Biochemist: The target is a GAF domain-containing protein from Microbacterium: MVELPVFRAPMRSRDDRIPAGSAVARALERGLCGLGGRLDTVPQSLRAAVARTAEAIGERAAQRLERFAAAPHGAFVWAKDAYDFLWLGRLTGDWHYDSNPGAWAVDLVHVRACTWSETPIPHDEAPPSVNATYARGGRNWQRIRDERAAPDTVRLWERFGVA

The starting design is a 75-residue minibinder: METFEEKFEKFVEFFKYMLSKKKGYSPDDLIYDISTSPEHKLLLLILMSRFGLSLEDLGLTYDEFVEKFAEELKK

Predicted complex (target, then binder):
Amino acid sequence: MVELPVFRAPMRSRDDRIPAGSAVARALERGLCGLGGRLDTVPQSLRAAVARTAEAIGERAAQRLERFAAAPHGAFVWAKDAYDFLWLGRLTGDWHYDSNPGAWAVDLVHVRACTWSETPIPHDEAPPSVNATYARGGRNWQRIRDERAAPDTVRLWERFGVA
Amino acid sequence: METFEEKFEKFVEFFKYMLSKKKGYSPDDLIYDISTSPEHKLLLLILMSRFGLSLEDLGLTYDEFVEKFAEELKK
Repeated sequence: MVELPVFRAPMRSRDDRIPAGSAVARALERGLCGLGGRLDTVPQSLRAAVARTAEAIGERAAQRLERFAAAPHGAFVWAKDAYDFLWLGRLTGDWHYDSNPGAWAVDLVHVRACTWSETPIPHDEAPPSVNATYARGGRNWQRIRDERAAPDTVRLWERFGVA
Repeated sequence: METFEEKFEKFVEFFKYMLSKKKGYSPDDLIYDISTSPEHKLLLLILMSRFGLSLEDLGLTYDEFVEKFAEELKK
């Protein structure tokens, strides 16, 4: 039996002029999850996007993009909105580059379809490792490797997820 | 089927609960943010929709809704 991985998805731009939470709001509105890293021209493939990210931004950003794109369908993601509310979602599609001006404006351009919980998850119900990783801060897409994260998240999806 | 009043009450109670879990963030801070910040406004509208509420169905402007919401948060 294969347990699906759990990730944190801060969706925070490295452009400090973009208000924190802007990308999360777009993600929730449009059923998306993703990363920043705006590119001057629309890449024709994931491979091109990764290469261009390495050149324009750096190797670590390119590696994060690859890991994001490689996450299995149905993988769980935890996001935090501008109110500091936690949201639980599931990846439902493949990576694509979102060329809409609205995506550029909030720097949420490398995206996958994502089904979000109907409401935020109360902090006292979220897995302790989710609260801990967000308390440490940071802007990176990361797997949450704590052993309790996956079983706790699955149980929460049964309660808070869309049928 | 829930009435709009019942949905609004649940919405307010949800926010009261969530605010009780944040240190240093009062109902007045929230009202300021949703009145001045486009991303907080968008999130409020998204959350309203998730609770089955919309400005159109309520017959309210955003500012009118915020006034009613603020009153209820302070009770």

How does it sit?

Structural biologist: Its first and third helices cover the target's Tyr83, Phe85 and Pro120, with the third reaching Ala25 and Glu29 on a target helix. All structures and outcomes here are model predictions, plausible but unmeasured.

Biochemist: The binder's Phe14 touches target Phe85 and Pro120, while Lys22 bonds to Asp84 and the Tyr83 backbone. How does Phe14→Leu with Lys22→Phe compare with the parent, the best design so far?

Structural biologist: It falls short in the predictions. Leu14 loses Phe85, and Phe22 trades polar bonds for packing against target Asp84, Phe85 and His123. Either could be responsible.

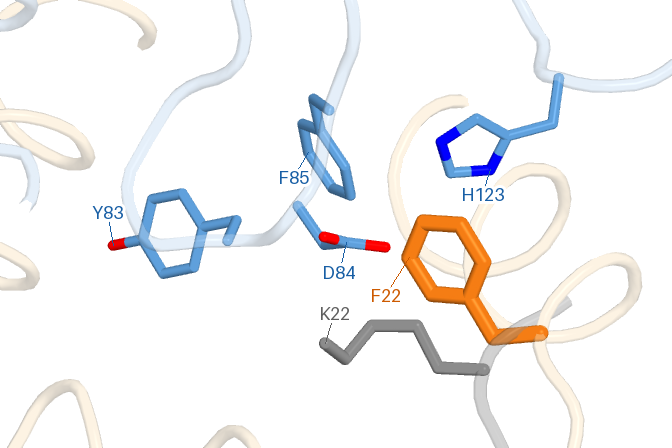
Lys22→Phe beside target Tyr83, Asp84, Phe85 and His123, with the old side chain gray, the new orange and the target blue. These views use one predicted model apiece and draw its polar contacts as dashes; only those that persist from model to model count as bonds in the text.

Biochemist: What are Met18→Arg and Leu47→Met likely to do? Both original residues touch target Phe85, with Met18 also on Pro122 and Leu47 on Tyr83, Trp87 and Pro120.

Structural biologist: Likely diminish binding greatly. Arg18 bonds to target Asp84 and His123 but leaves Pro122, and Met47 loses Tyr83. The polar gains apparently cannot replace nonpolar packing.

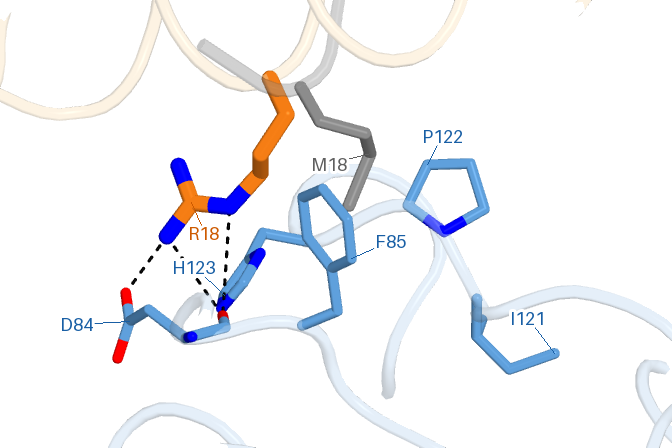
Met18→Arg near target Asp84, Phe85, Pro122 and His123.

Biochemist: Back to Lys22 and its salt bridge with target Asp84. Does Lys22→Ala alone bind more tightly?

Structural biologist: No, predicted binding is essentially unchanged. Ala22 makes no lasting contact, so the bridge seems dispensable, perhaps because water competes for those charges.

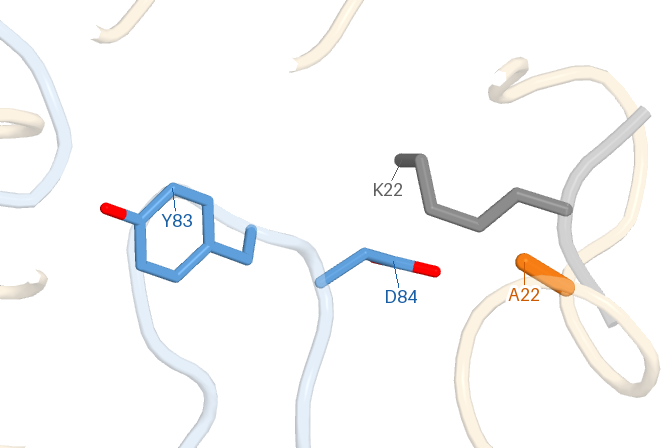
Lys22→Ala beside target Tyr83 and Asp84.

Biochemist: Phe15 rests on target Tyr83 and Phe85, and Glu39 on Pro19. Does Phe15→Asn with Glu39→Asp hurt?

Structural biologist: Yes, badly, in the model. Asp39 hydrogen-bonds to target Ser22, but small, polar Asn15 leaves both rings. I suspect that loss, though the substitutions come together.

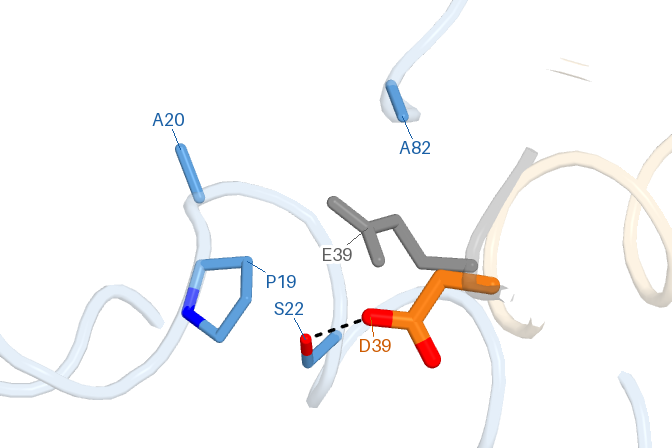
Glu39→Asp near target Pro19, Ser22 and Ala82.

Biochemist: Tyr25, in a binder loop, only grazes target Tyr83. How does Tyr25→Lys compare?

Structural biologist: It is predicted to outperform the parent, and replaces it. Lys25 just brushes target Ala82, while Lys22 gains Phe85 and loses its salt bridge. These contacts don't explain the improvement.

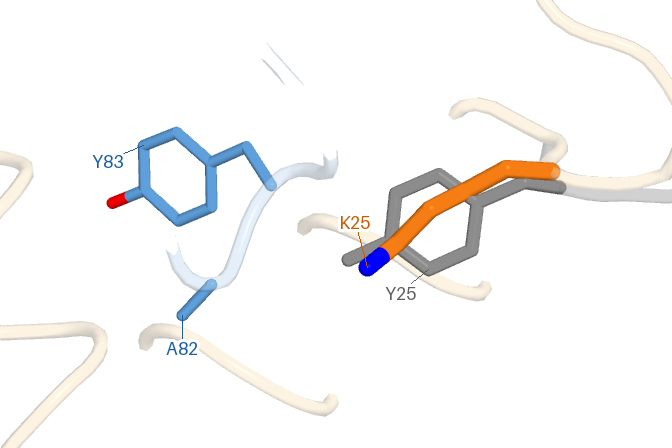
Tyr25→Lys near target Ala82 and Tyr83.

Biochemist: Ile46 lies against the target helix at Ala25, Leu28 and Glu29. What should Ile46→Val do?

Structural biologist: Likely nothing. The shorter valine loses target Ala25 but retains the others, which seems sufficient. The parent keeps isoleucine.

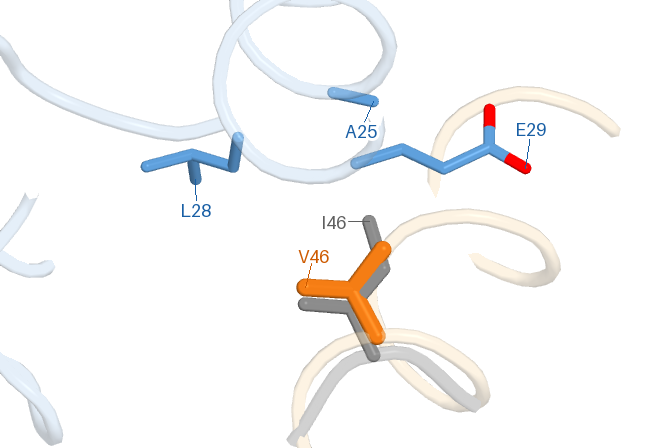
Ile46→Val against target Ala25, Leu28 and Glu29.

Biochemist: His40 touches target Ala82 and Tyr83, and both it and Leu44 make backbone hydrogen bonds to Tyr83. Does His40→Ile with Leu44→Trp bind more tightly?

Structural biologist: No, computed binding is much weaker. Both bonds vanish, Trp44 finds no stable contact, and the binder's Phe15 and Ile34 lose Tyr83. The pair probably distorts the pocket around that ring.

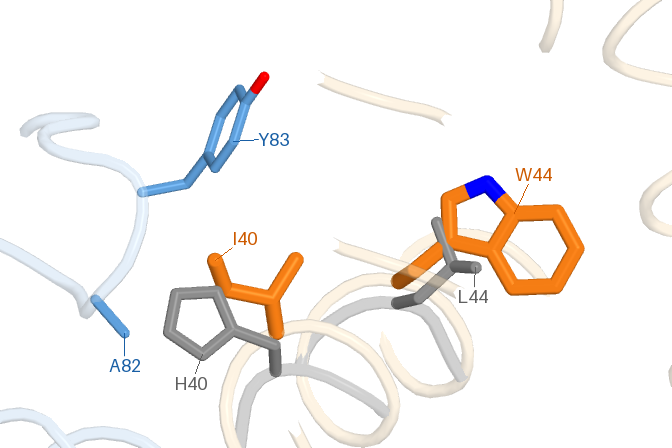
His40→Ile and Leu44→Trp around target Ala82 and Tyr83.

Biochemist: Arg50 rests on target Trp87 and hydrogen-bonds to the backbone of Leu28, Ser117 and Glu118. Does Arg50→Glu hurt?

Structural biologist: Yes, the predicted loss is large. Glu50 merely touches target Glu118. Arginine can donate hydrogen bonds to backbone carbonyls, whereas a carboxylate cannot, and brings negative charge to an acidic neighborhood.

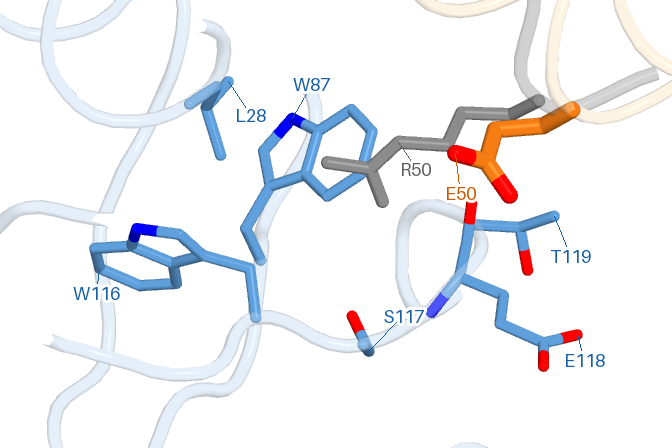
Arg50→Glu near target Leu28, Trp87, Ser117 and Glu118.

Biochemist: Phe15 still sits on target Tyr83 and Phe85. How does Phe15→His compare?

Structural biologist: Its modelled affinity falls far short. His15 holds neither ring, echoing asparagine. This spot seems to need a hydrophobic side chain, and a polar ring won't serve.

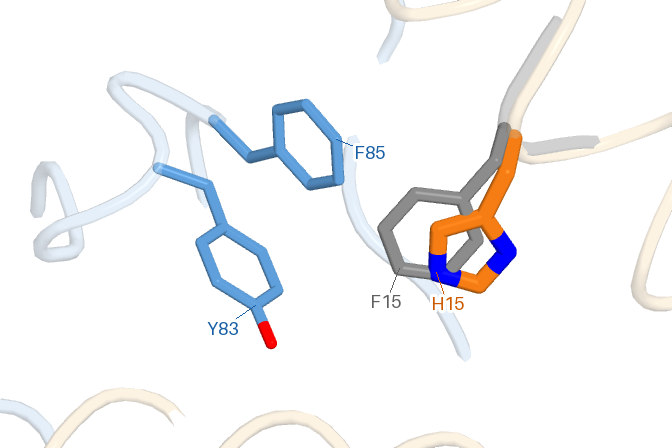
Phe15→His beside target Tyr83 and Phe85.

Biochemist: What would Arg50→Phe do, given arginine's contacts with target Trp87 and the nearby backbone?

Structural biologist: Likely weaken binding sharply. Phe50 packs against Trp87 but makes none of the hydrogen bonds. As with glutamate, the binder's Phe51 also loses target Thr119. Packing alone appears insufficient here.

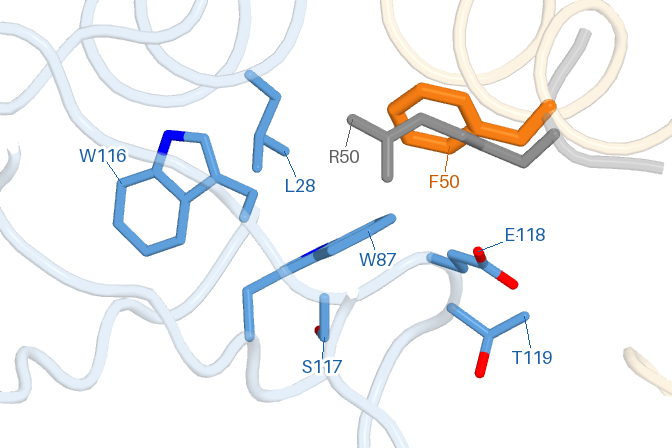
Arg50→Phe near target Leu28, Trp87, Ser117 and Thr119.

Biochemist: Phe15 touches target Tyr83 and Phe85, and Lys22 now touches Asp84 and Phe85. Does Phe15→Met with Lys22→Ala bind more tightly?

Structural biologist: Yes, by prediction, and this variant becomes the parent. Both new residues keep those contacts. Lys25 gains a hydrogen bond to the target's Ala82 backbone and Leu47 gains Phe85, though Arg50 loses its Leu28 bond. Flexible, hydrophobic methionine may fit the rings better, but alanine was neutral alone only in an earlier parent, so the credit is uncertain.

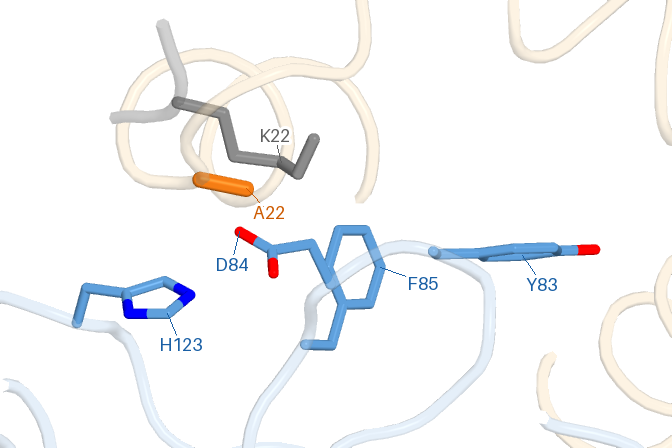
Lys22→Ala near target Tyr83, Asp84, Phe85 and His123.

Biochemist: Ile34 touches target Tyr83, and Glu39 touches Pro19. Does Ile34→Val with Glu39→Met hurt?

Structural biologist: No, computed binding hardly changes, and the parent stays. Val34 still reaches Tyr83, while Met39 moves to target Gly21, Ser22 and Ala82. Both positions seem tolerant.

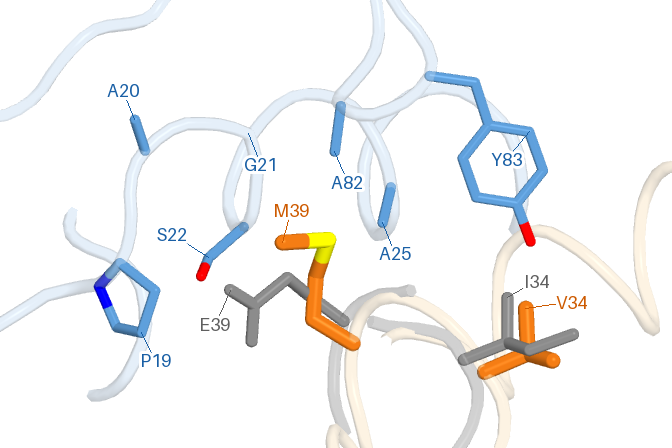
Glu39→Met and Ile34→Val near target Pro19, Gly21, Ser22, Ala82 and Tyr83.

Biochemist: Met18 spans target Phe85, Pro120, Ile121 and Pro122. How does Met18→His compare?

Structural biologist: It closely matches the parent in predicted affinity and isn't kept. His18 loses Ile121 but still covers Phe85 and the prolines, which may be what matters.

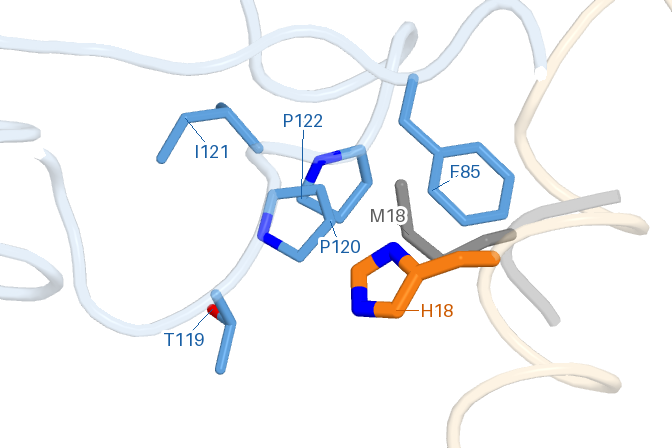
Met18→His against target Phe85, Pro120, Ile121 and Pro122.

Biochemist: Leu42 meets target Ala25 and Glu29, and Leu43 meets Asp81, Ala82 and Tyr83. What might Leu42→Glu with Leu43→Met do?

Structural biologist: Likely diminish binding. Glu42 sits near target Glu29, suggesting repulsion. Met43 gains target Ala25, Leu28 and Trp87 but loses Ala82, while Met15 slips off Tyr83, so either substitution could contribute.

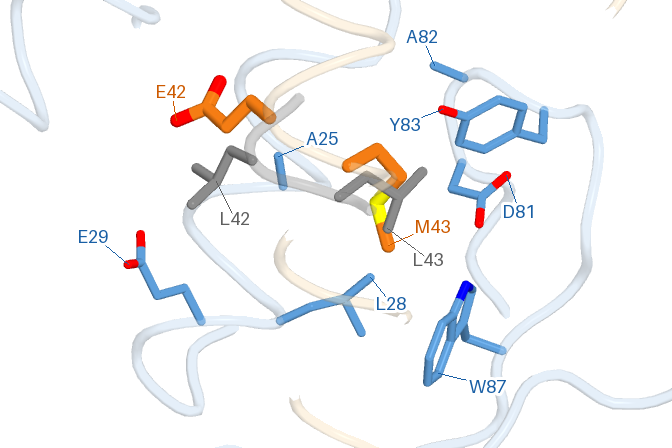
Leu43→Met and Leu42→Glu near target Ala25, Glu29, Tyr83 and Trp87.

Biochemist: Met18 covers target Phe85 and the prolines, and Ala22 touches Asp84 and Phe85. Does Met18→Phe with Ala22→Ser bind more tightly?

Structural biologist: No, modelled binding is about the same, so the parent stands. Phe18 trades target Ile121 for Thr119, and Ser22 trades Phe85 for His123. Again, a ring seems acceptable at position 18.

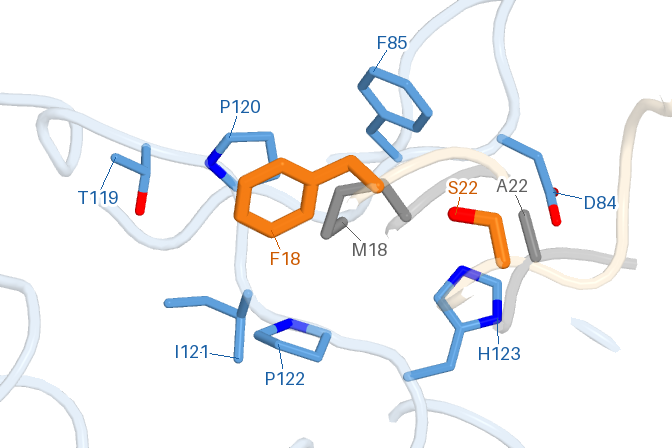
Met18→Phe and Ala22→Ser near target Asp84, Phe85, Pro120, Pro122 and His123.

Biochemist: The binder's Leu19 touches target Phe85. Does Leu19→Ile hurt?

Structural biologist: No, the prediction barely moves. Isoleucine makes the same contact, as expected of a similarly hydrophobic isomer, and isn't carried forward.

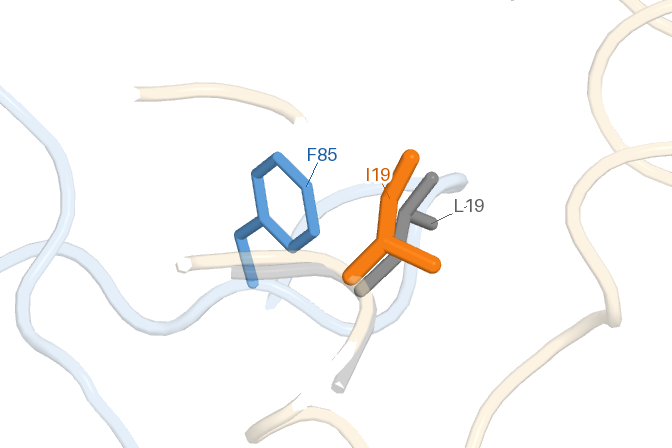
Leu19→Ile beside target Phe85.

Biochemist: Which design is best overall?

Structural biologist: The one carrying Phe15→Met, Lys22→Ala and Tyr25→Lys, predicted to bind far better than the start, with a confidently modelled interface: METFEEKFEKFVEFMKYMLSKAKGKSPDDLIYDISTSPEHKLLLLILMSRFGLSLEDLGLTYDEFVEKFAEELKK

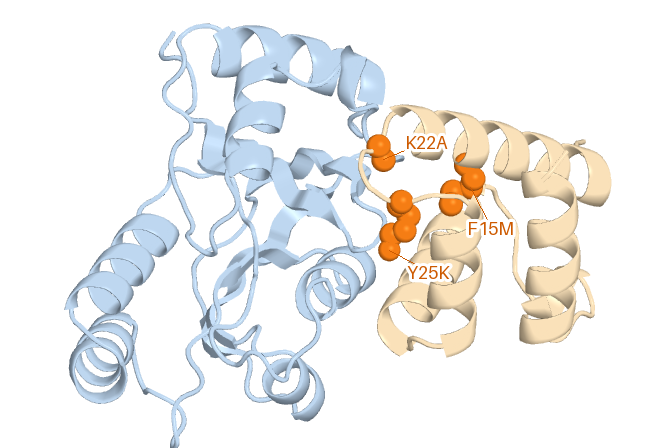
The final complex, target pale blue and binder pale orange, with substituted side chains as orange spheres.

Biochemist: What does this target want from a binder?

Structural biologist: The predictions favor hydrophobic cover for its Tyr83, Phe85 and nearby prolines, supplied by the binder's Phe14, Met15, Met18, Leu43 and Leu47. They also favor Arg50 bonding to the target backbone at Ser117 and Glu118, and His40 and Leu44 securing Tyr83. Lysine is preferred to tyrosine at binder position 25, and 22 can be small. Position 18 accepts histidine or phenylalanine, and 19, 34 and 46 tolerate similar aliphatic residues.

Avoid polar residues at 15, and glutamate or phenylalanine at 50. With less certainty, since they appear only in paired substitutions, avoid arginine at 18, tryptophan at 44 and negative charge facing the target's Glu29.